# Editing a minibinder against a DUF6378 domain-containing protein

The binder covered a mostly helical surface of a DUF6378 domain-containing protein from *Hyphomonas* sp., where methionine, aliphatic and aromatic side chains formed a hydrophobic patch with a polar, charged rim.

Target sequence: MKEGIVQRSEALKKADLLINGSRAKSHGDATETHTYIAQMWNILLRKKLKEPLDIHDVYRAMIGIKQIRNSQNPRVEDNMIDIIGYAALAIEAKDGKNGS

Starting binder, 94 residues: DDDDDDDDEDVVRDLRRLFSDKKQKRRLVREMRSFGSPDLVELLKNVFGAEVKRAARISRRLRADDGDDDDDDDDFAFFFLAFAVVVLAYLASN

Predicted starting complex, target first:
Amino acid sequence: MKEGIVQRSEALKKADLLINGSRAKSHGDATETHTYIAQMWNILLRKKLKEPLDIHDVYRAMIGIKQIRNSQNPRVEDNMIDIIGYAALAIEAKDGKNGS
Amino acid sequence: DDDDDDDDEDVVRDLRRLFSDKKQKRRLVREMRSFGSPDLVELLKNVFGAEVKRAARISRRLRADDGDDDDDDDDFAFFFLAFAVVVLAYLASN
């Protein structure tokens, strides 16, 4: 493989380690935590929401914050690695409206 | 909205029930700390001042009833603000 391809694979590997390895909890734990965040927002914002928020809304918001942080410090790769991780979690939660 | 105390009472009750799961509350706080910055907090206060005031009021009521988690309460109010207002900004883009 060419060196550029290895660099892309290394970014994906770092994101994989972040969401699966060094944070240590299973994929179920991540889904529970992010659903818990949606529940908190739904309680707090119930008068303003037309529809309840779901886990995909949480991942969209988290990615948005990381884009803002990345624009402030683009040399630090951590924000983009986090975005890759959240995108992967969003794909895994494809049933993400959770029966909605 | 300050003149709807009944709604805040229901919100505080439901949030207290949600946060009785201390394991999930700690995971929530840890996740939220990764997003916080002084610049983001200042932006949220300037653009969404009313939502920030409501979240602070609710946070004070949650802390007063608990009575023992000083550090968690301060961090919690901050992350409450950050995530609530990010969600509102996201919804406004729809």

All structures here were computed rather than measured, so every effect on binding is a prediction. Each step edited the parent, meaning the best design up to that point.

## Step 1: D4E and D14F

Carrying D4E and D14F, the binder was predicted to be far weaker than the parent, which was kept. Binder Asp14 had rested against target Ile43 and formed a salt bridge with Arg46, whereas binder Asp4 had no lasting contact. The variant could not be placed reliably, but phenylalanine's inability to form that bridge was a plausible cause.

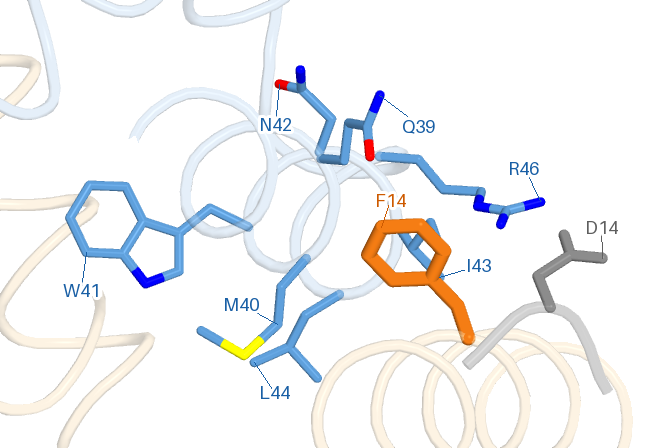
D14F is overlaid on the parent's pose near target Ile43 and Arg46, with the old side chain gray, the new one orange and target residues blue. Here and below, any dashes link polar atoms that lie close in one sampled model; the text follows the consensus of the predictions, so the two can differ.

## Step 2: E51L, R54Q and A84V

These edits seemed to hurt modelled binding badly and were dropped. Binder Glu51 had paired with target Lys48, Arg54 had hydrogen-bonded to the backbone of target Leu44, and Ala84 had grazed target Leu44 and Leu45. Disturbing both polar links may have been costly, though no dependable pose emerged to show it.

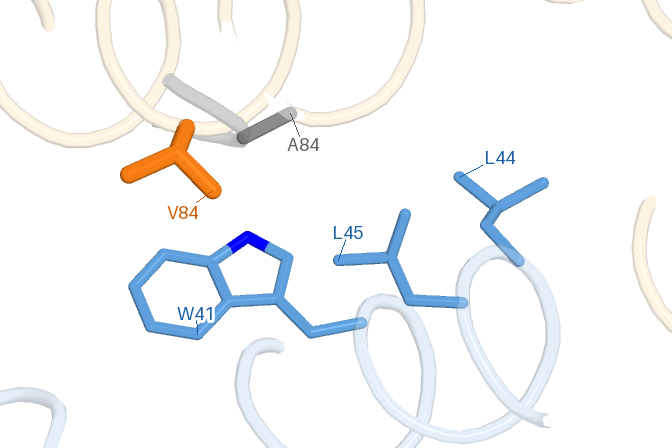
A84V is shown beside target Trp41, Leu44 and Leu45.

## Step 3: Q24V, F35M and E51D

This trio was predicted to reduce affinity relative to the parent and was set aside. Binder Val24 still touched target Tyr36 but lacked glutamine's hydrogen bonds to target Glu32 and Thr33, a possible source of the decline. Binder Met35 kept target Met62, Ile65 and Arg69 as partners but lost Lys66 and Tyr86. Binder Asp51 preserved the bridge to target Lys48.

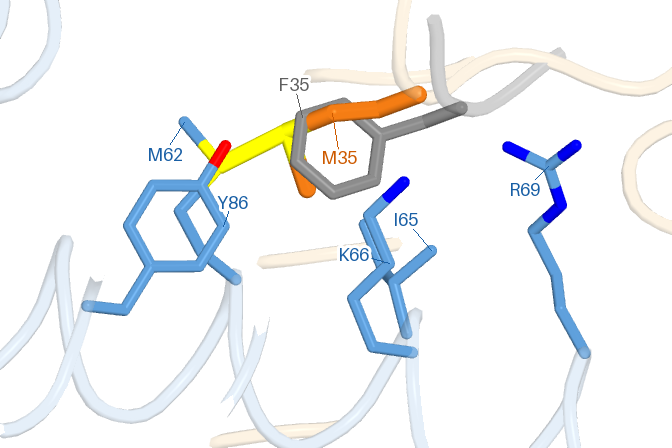
F35M is shown among target Met62, Ile65, Lys66 and Tyr86.

## Step 4: V11Y, K25V and L88W

When these edits went into the binder, predicted affinity fell sharply, so the parent stayed. Binder Val11 had touched target Leu44, and tyrosine also reached Ile43 and Arg46. Binder positions 25 and 88 lost only glancing contacts. Elsewhere, binder Asp7, Leu28 and Glu31 lost packing while Phe83 and Ala84 gained some, suggesting that added bulk had shifted the fit.

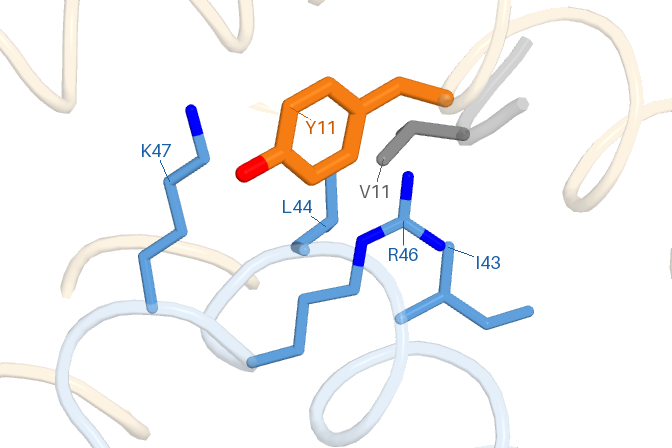
V11Y is shown with target Ile43, Leu44, Arg46 and Lys47.

## Step 5: L15V and F19L

Binding after L15V and F19L was computed to be greatly reduced, and neither was kept. Binder Leu15 had spanned target Met40 and Ile43, but valine reached only Met40. Binder Phe19 had covered target Tyr36 and Met40, while leucine held neither. The smaller side chains probably left this hydrophobic patch underfilled.

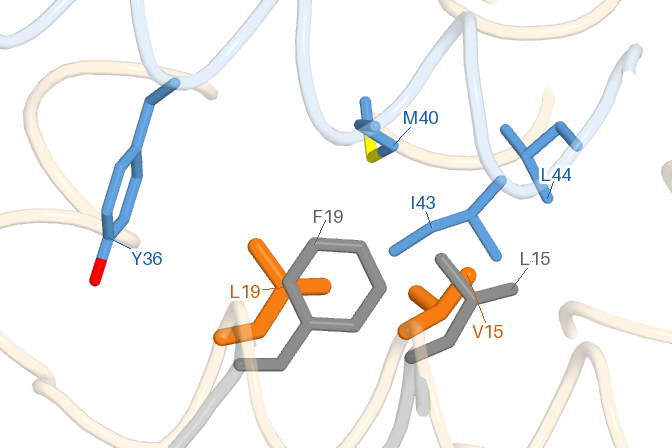
L15V and F19L are shown near target Tyr36, Met40 and Ile43.

## Step 6: E31R and F35S

With E31R and F35S, the binder was expected to be much weaker, and the pair was discarded. Binder Glu31 had hydrogen-bonded to target His34 and Tyr86, while binder Phe35 lay against target Met62, Ile65, Lys66 and Tyr86. The variant's placement was uncertain, and either the charge reversal or the loss of hydrophobic surface could have been responsible.

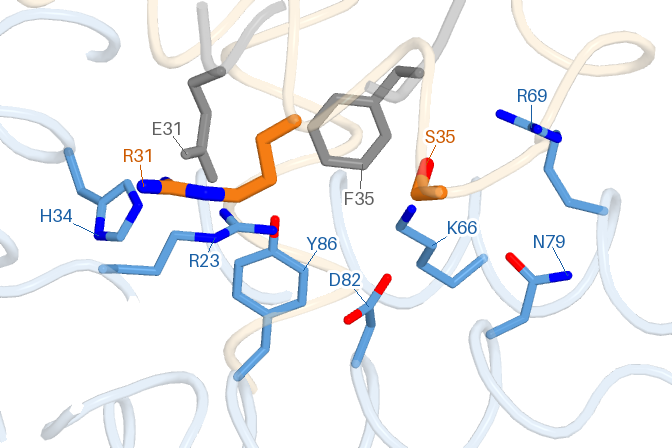
E31R and F35S are overlaid on the parent's pose near target His34, Lys66, Arg69 and Tyr86.

## Step 7: L28M, M32F and V87A

These edits seemed to help modelled binding, and the variant became the parent. Binder Met32 had only brushed target Met40, whereas Phe32 packed against target Ile37, Trp41 and Met62. Binder Met28 retained leucine's contacts with target Tyr36, Ile37 and Met40, and Ala87 gave up valine's with target Trp41, Leu45 and Leu53. Seating a ring among hydrophobic groups was the likeliest benefit, although no variant isolated it.

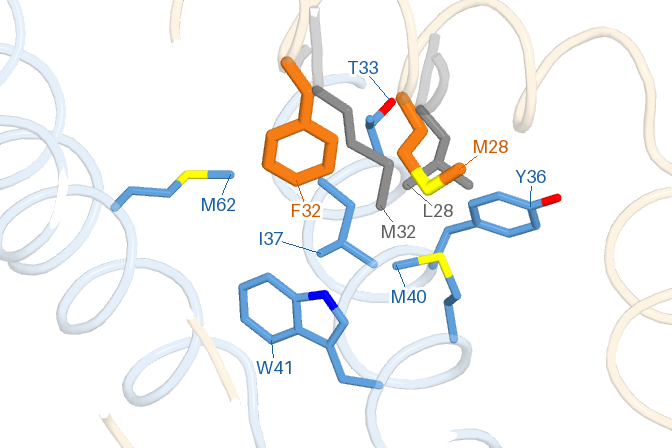
L28M and M32F are shown with target Tyr36, Ile37, Met40, Trp41 and Met62.

## Step 8: L15F, L81Y and L88F

Compared with the new parent, this set was predicted to reduce affinity severely and was rejected. Binder Leu81 and Leu88 had no persistent target contacts, while Leu15 sat against target Met40 and Ile43. A ring may have crowded that site, but no trustworthy pose was available to check.

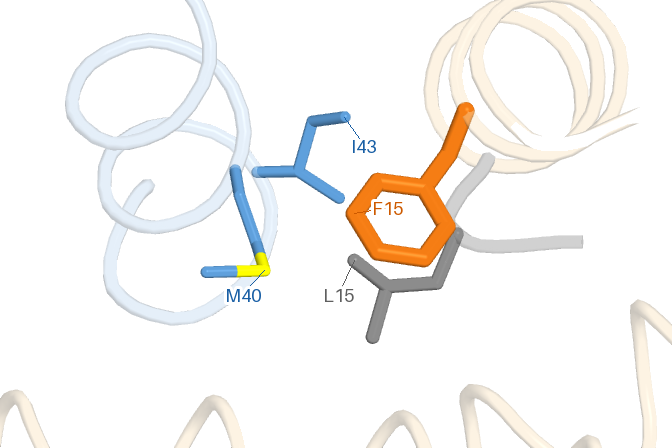
L15F is shown beside target Met40 and Ile43.

## Step 9: F80L and F83S

When F80L and F83S were introduced, predicted affinity rose, and both were carried forward. These binder loop phenylalanines had touched the target in the starting design but no longer did so steadily in the parent. Leu80 now met target Met40, and Ser83 hydrogen-bonded to target Trp41. Smaller residues may have let the loop settle better, outweighing losses that included binder Glu51's bridge to target Lys48.

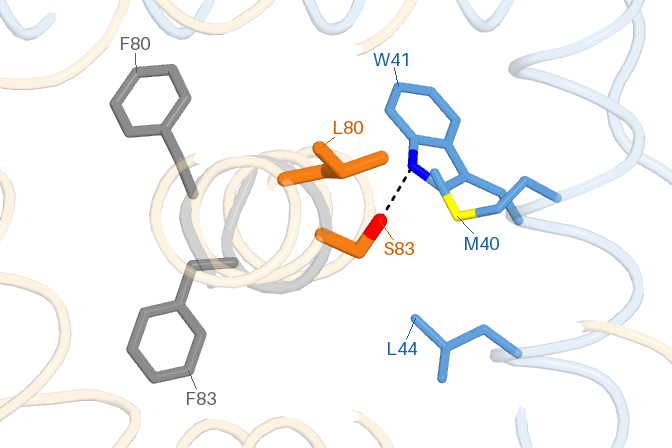
F80L and F83S are shown near target Met40, Trp41 and Leu44, with the old binder overlaid on the new pose.

## Step 10: F35M and D39N

Binding after F35M and D39N was predicted to be much poorer, leaving the parent in place. Of the ring's partners, binder Met35 retained only target Met62, and binder Asn39 lost aspartate's contact with target Gln72. Binder Val11, Leu18 and Gln24 also lost packing, suggesting a broad loosening that could not be assigned to either edit.

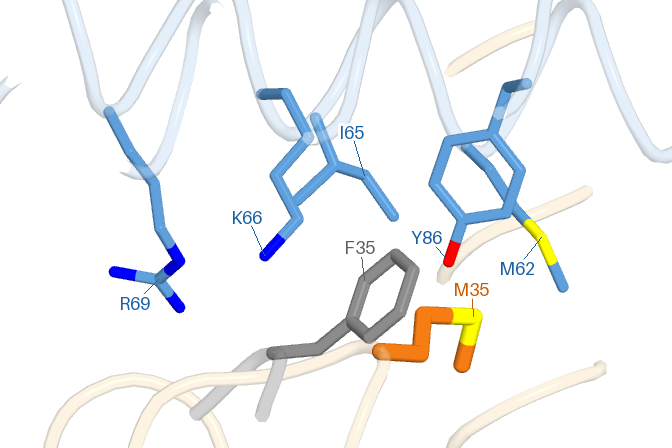
F35M is shown near target Met62, Ile65 and Arg69.

## Step 11: D7E and F35M

Carrying D7E and F35M, the binder was predicted to bind about as well as the parent, which was retained. Binder Glu7 maintained the salt bridge to target Lys47. This time binder Met35 reproduced all of phenylalanine's contacts, including the backbone hydrogen bond to target Arg69. Methionine could apparently serve here, so its earlier results may have depended on the accompanying edits.

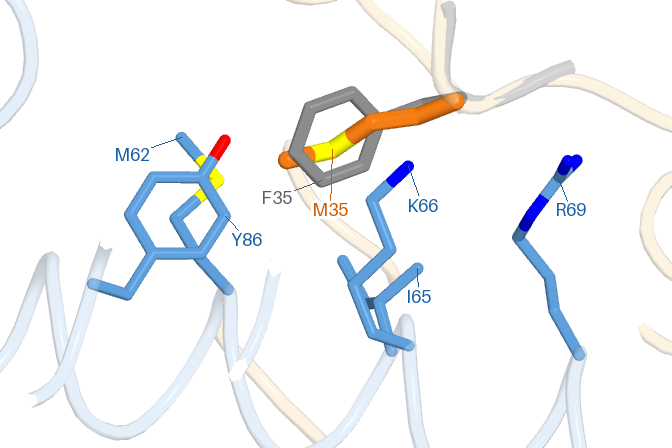
F35M is shown with target Met62, Ile65, Lys66, Arg69 and Tyr86.

## Step 12: Q24L and S34D

This pair seemed to hurt computed binding and was not adopted. Binder Leu24 lay against target Glu32 and Tyr36 but could not hydrogen-bond to Glu32 and Thr33. Binder Asp34 replaced serine's hydrogen bond to target Lys66 with a salt bridge and added a backbone bond to Arg69, yet approached the negatively charged target Asp82. Repulsion, the missing hydrogen bonds or both may have outweighed the gains.

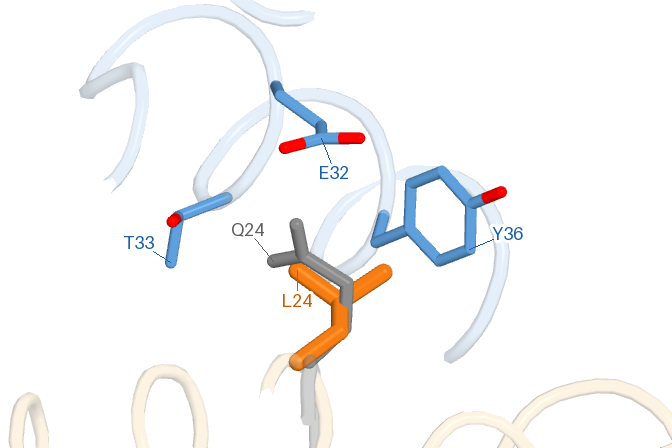
Q24L is shown beside target Glu32, Thr33 and Tyr36.

## Step 13: L18K, L43I and A87S

These edits were predicted to lower affinity far below the parent's and were dropped. Binder Lys18 still reached target Gln39 and Ile43 but lost leucine's contacts with Tyr36 and Met40. Binder position 43 shifted from target Ile68 to Gln72, and position 87 left target Trp41 to skim Leu45. A charge beside the hydrophobic patch was a plausible liability, though not a proven one.

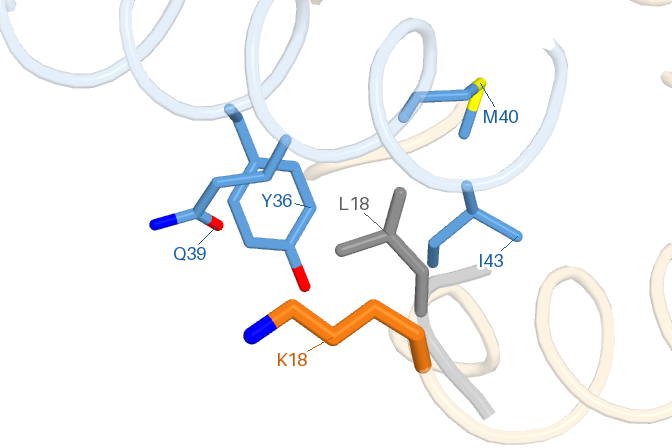
L18K is shown among target Tyr36, Gln39, Met40 and Ile43.

## Step 14: F35V and A84E

When F35V and A84E went in, predicted affinity roughly held, and the parent remained. Binder Val35 kept only the packing against target Ile65 and the backbone bond to Arg69. Binder position 84 moved from target Trp41 to Leu45. New contacts from binder Glu31 to target Ile37 and binder Phe32 to target Trp41 may have compensated for the missing ring.

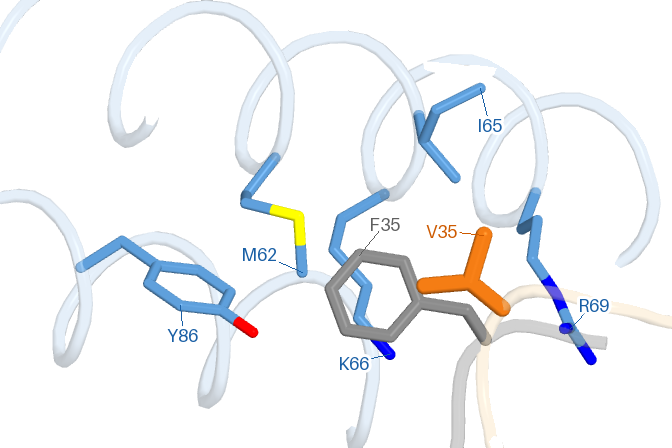
F35V is shown near target Met62, Ile65, Arg69 and Tyr86.

## Step 15: L15D, F32W and A84L

Binding after these edits was computed to be greatly reduced, and none was kept. Binder Leu15 had covered target Met40 and Ile43, Phe32 had covered target Ile37 and Met62, and Ala84 had met target Trp41. No convincing complex emerged. Burying aspartate's charge or overfilling either of the other sites could have explained the loss.

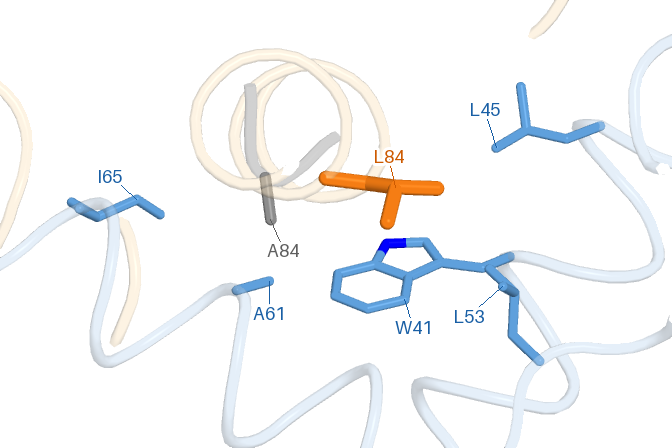
A84L is shown with target Trp41, Leu45 and Leu53.

## Step 16: E31W, S34Q and S37E

With these edits, the binder was expected to be far weaker than the parent, which stayed. Binder Trp31 hydrogen-bonded to target His34 and touched Leu89 but lost glutamate's bond to Tyr86. Binder Gln34 left target Lys66 and only grazed target Leu18 and Ser22. Binder Glu37 gained a salt bridge to target Arg69, apparently too little to offset the disrupted hydrogen bonds.

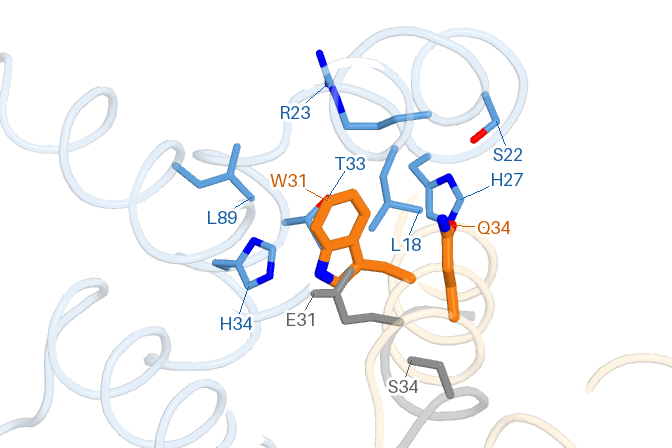
E31W and S34Q are shown near target Leu18, Ser22, His34 and Leu89.

## Step 17: Q24V and F32S

This pair seemed to hurt modelled binding severely and was discarded. Valine lacked the amide that linked binder Gln24 to target Glu32 and Thr33, and serine lacked the ring that binder Phe32 set against target Ile37 and Met62. Both losses may have mattered, but the variant had no reliable pose.

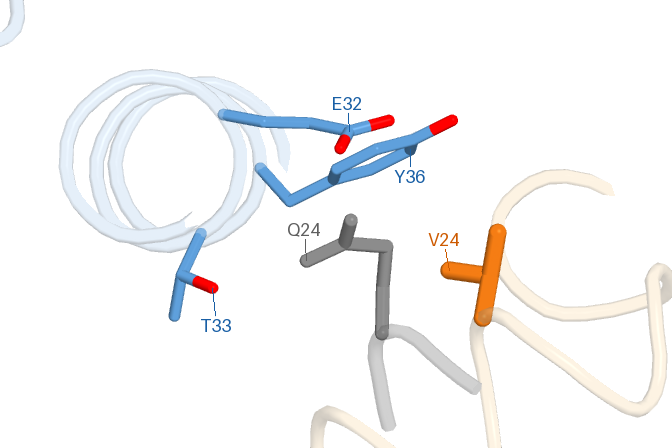
Q24V is shown beside target Glu32, Thr33 and Tyr36.

## The design with L28M, M32F, F80L, F83S and V87A

The best design came from step 9, included the edits of step 7, and was predicted to bind better than the start, with a confidently modelled interface.

Final sequence: DDDDDDDDEDVVRDLRRLFSDKKQKRRMVREFRSFGSPDLVELLKNVFGAEVKRAARISRRLRADDGDDDDDDDDFAFFLLASAVVALAYLASN

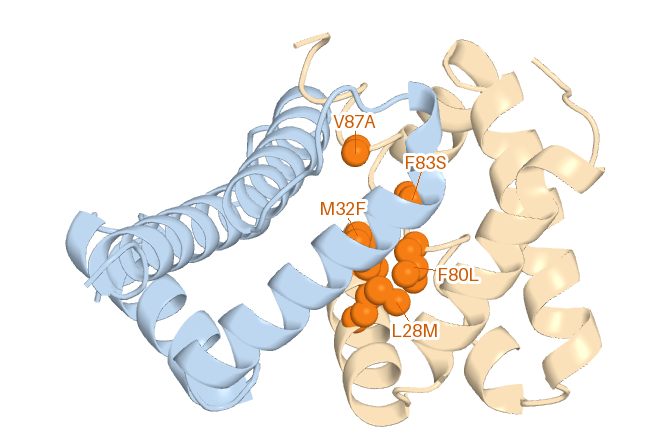
The final complex is shown with the target pale blue, the binder pale orange and side chains that differ from the start as orange spheres.

## What the predictions favored

The predictions favored close hydrophobic coverage of target Tyr36, Ile37, Met40, Ile43 and Met62, supplied by binder Leu15, Leu18, Phe19, Met28 and Phe32. In the binder's loop, they favored modest side chains, with Leu80 against target Met40 and Ser83 bonded to target Trp41. Because edits came in groups, preferences at single positions remained inferences.

At the rim, the favored design paired binder Asp14 with target Arg46, binder Gln24 with target Glu32 and Thr33, binder Glu31 with target His34 and Tyr86, and binder Ser34 with target Lys66. Binder position 35 allowed some freedom among hydrophobic residues, accepting methionine or valine in certain combinations.

The edits to avoid, on these predictions, were those that resized binder Leu15, put charge at binder positions 15 or 18, swapped Phe32 for something much smaller or larger, or replaced the binder's polar groups at positions 14, 24 and 31 with hydrophobic ones.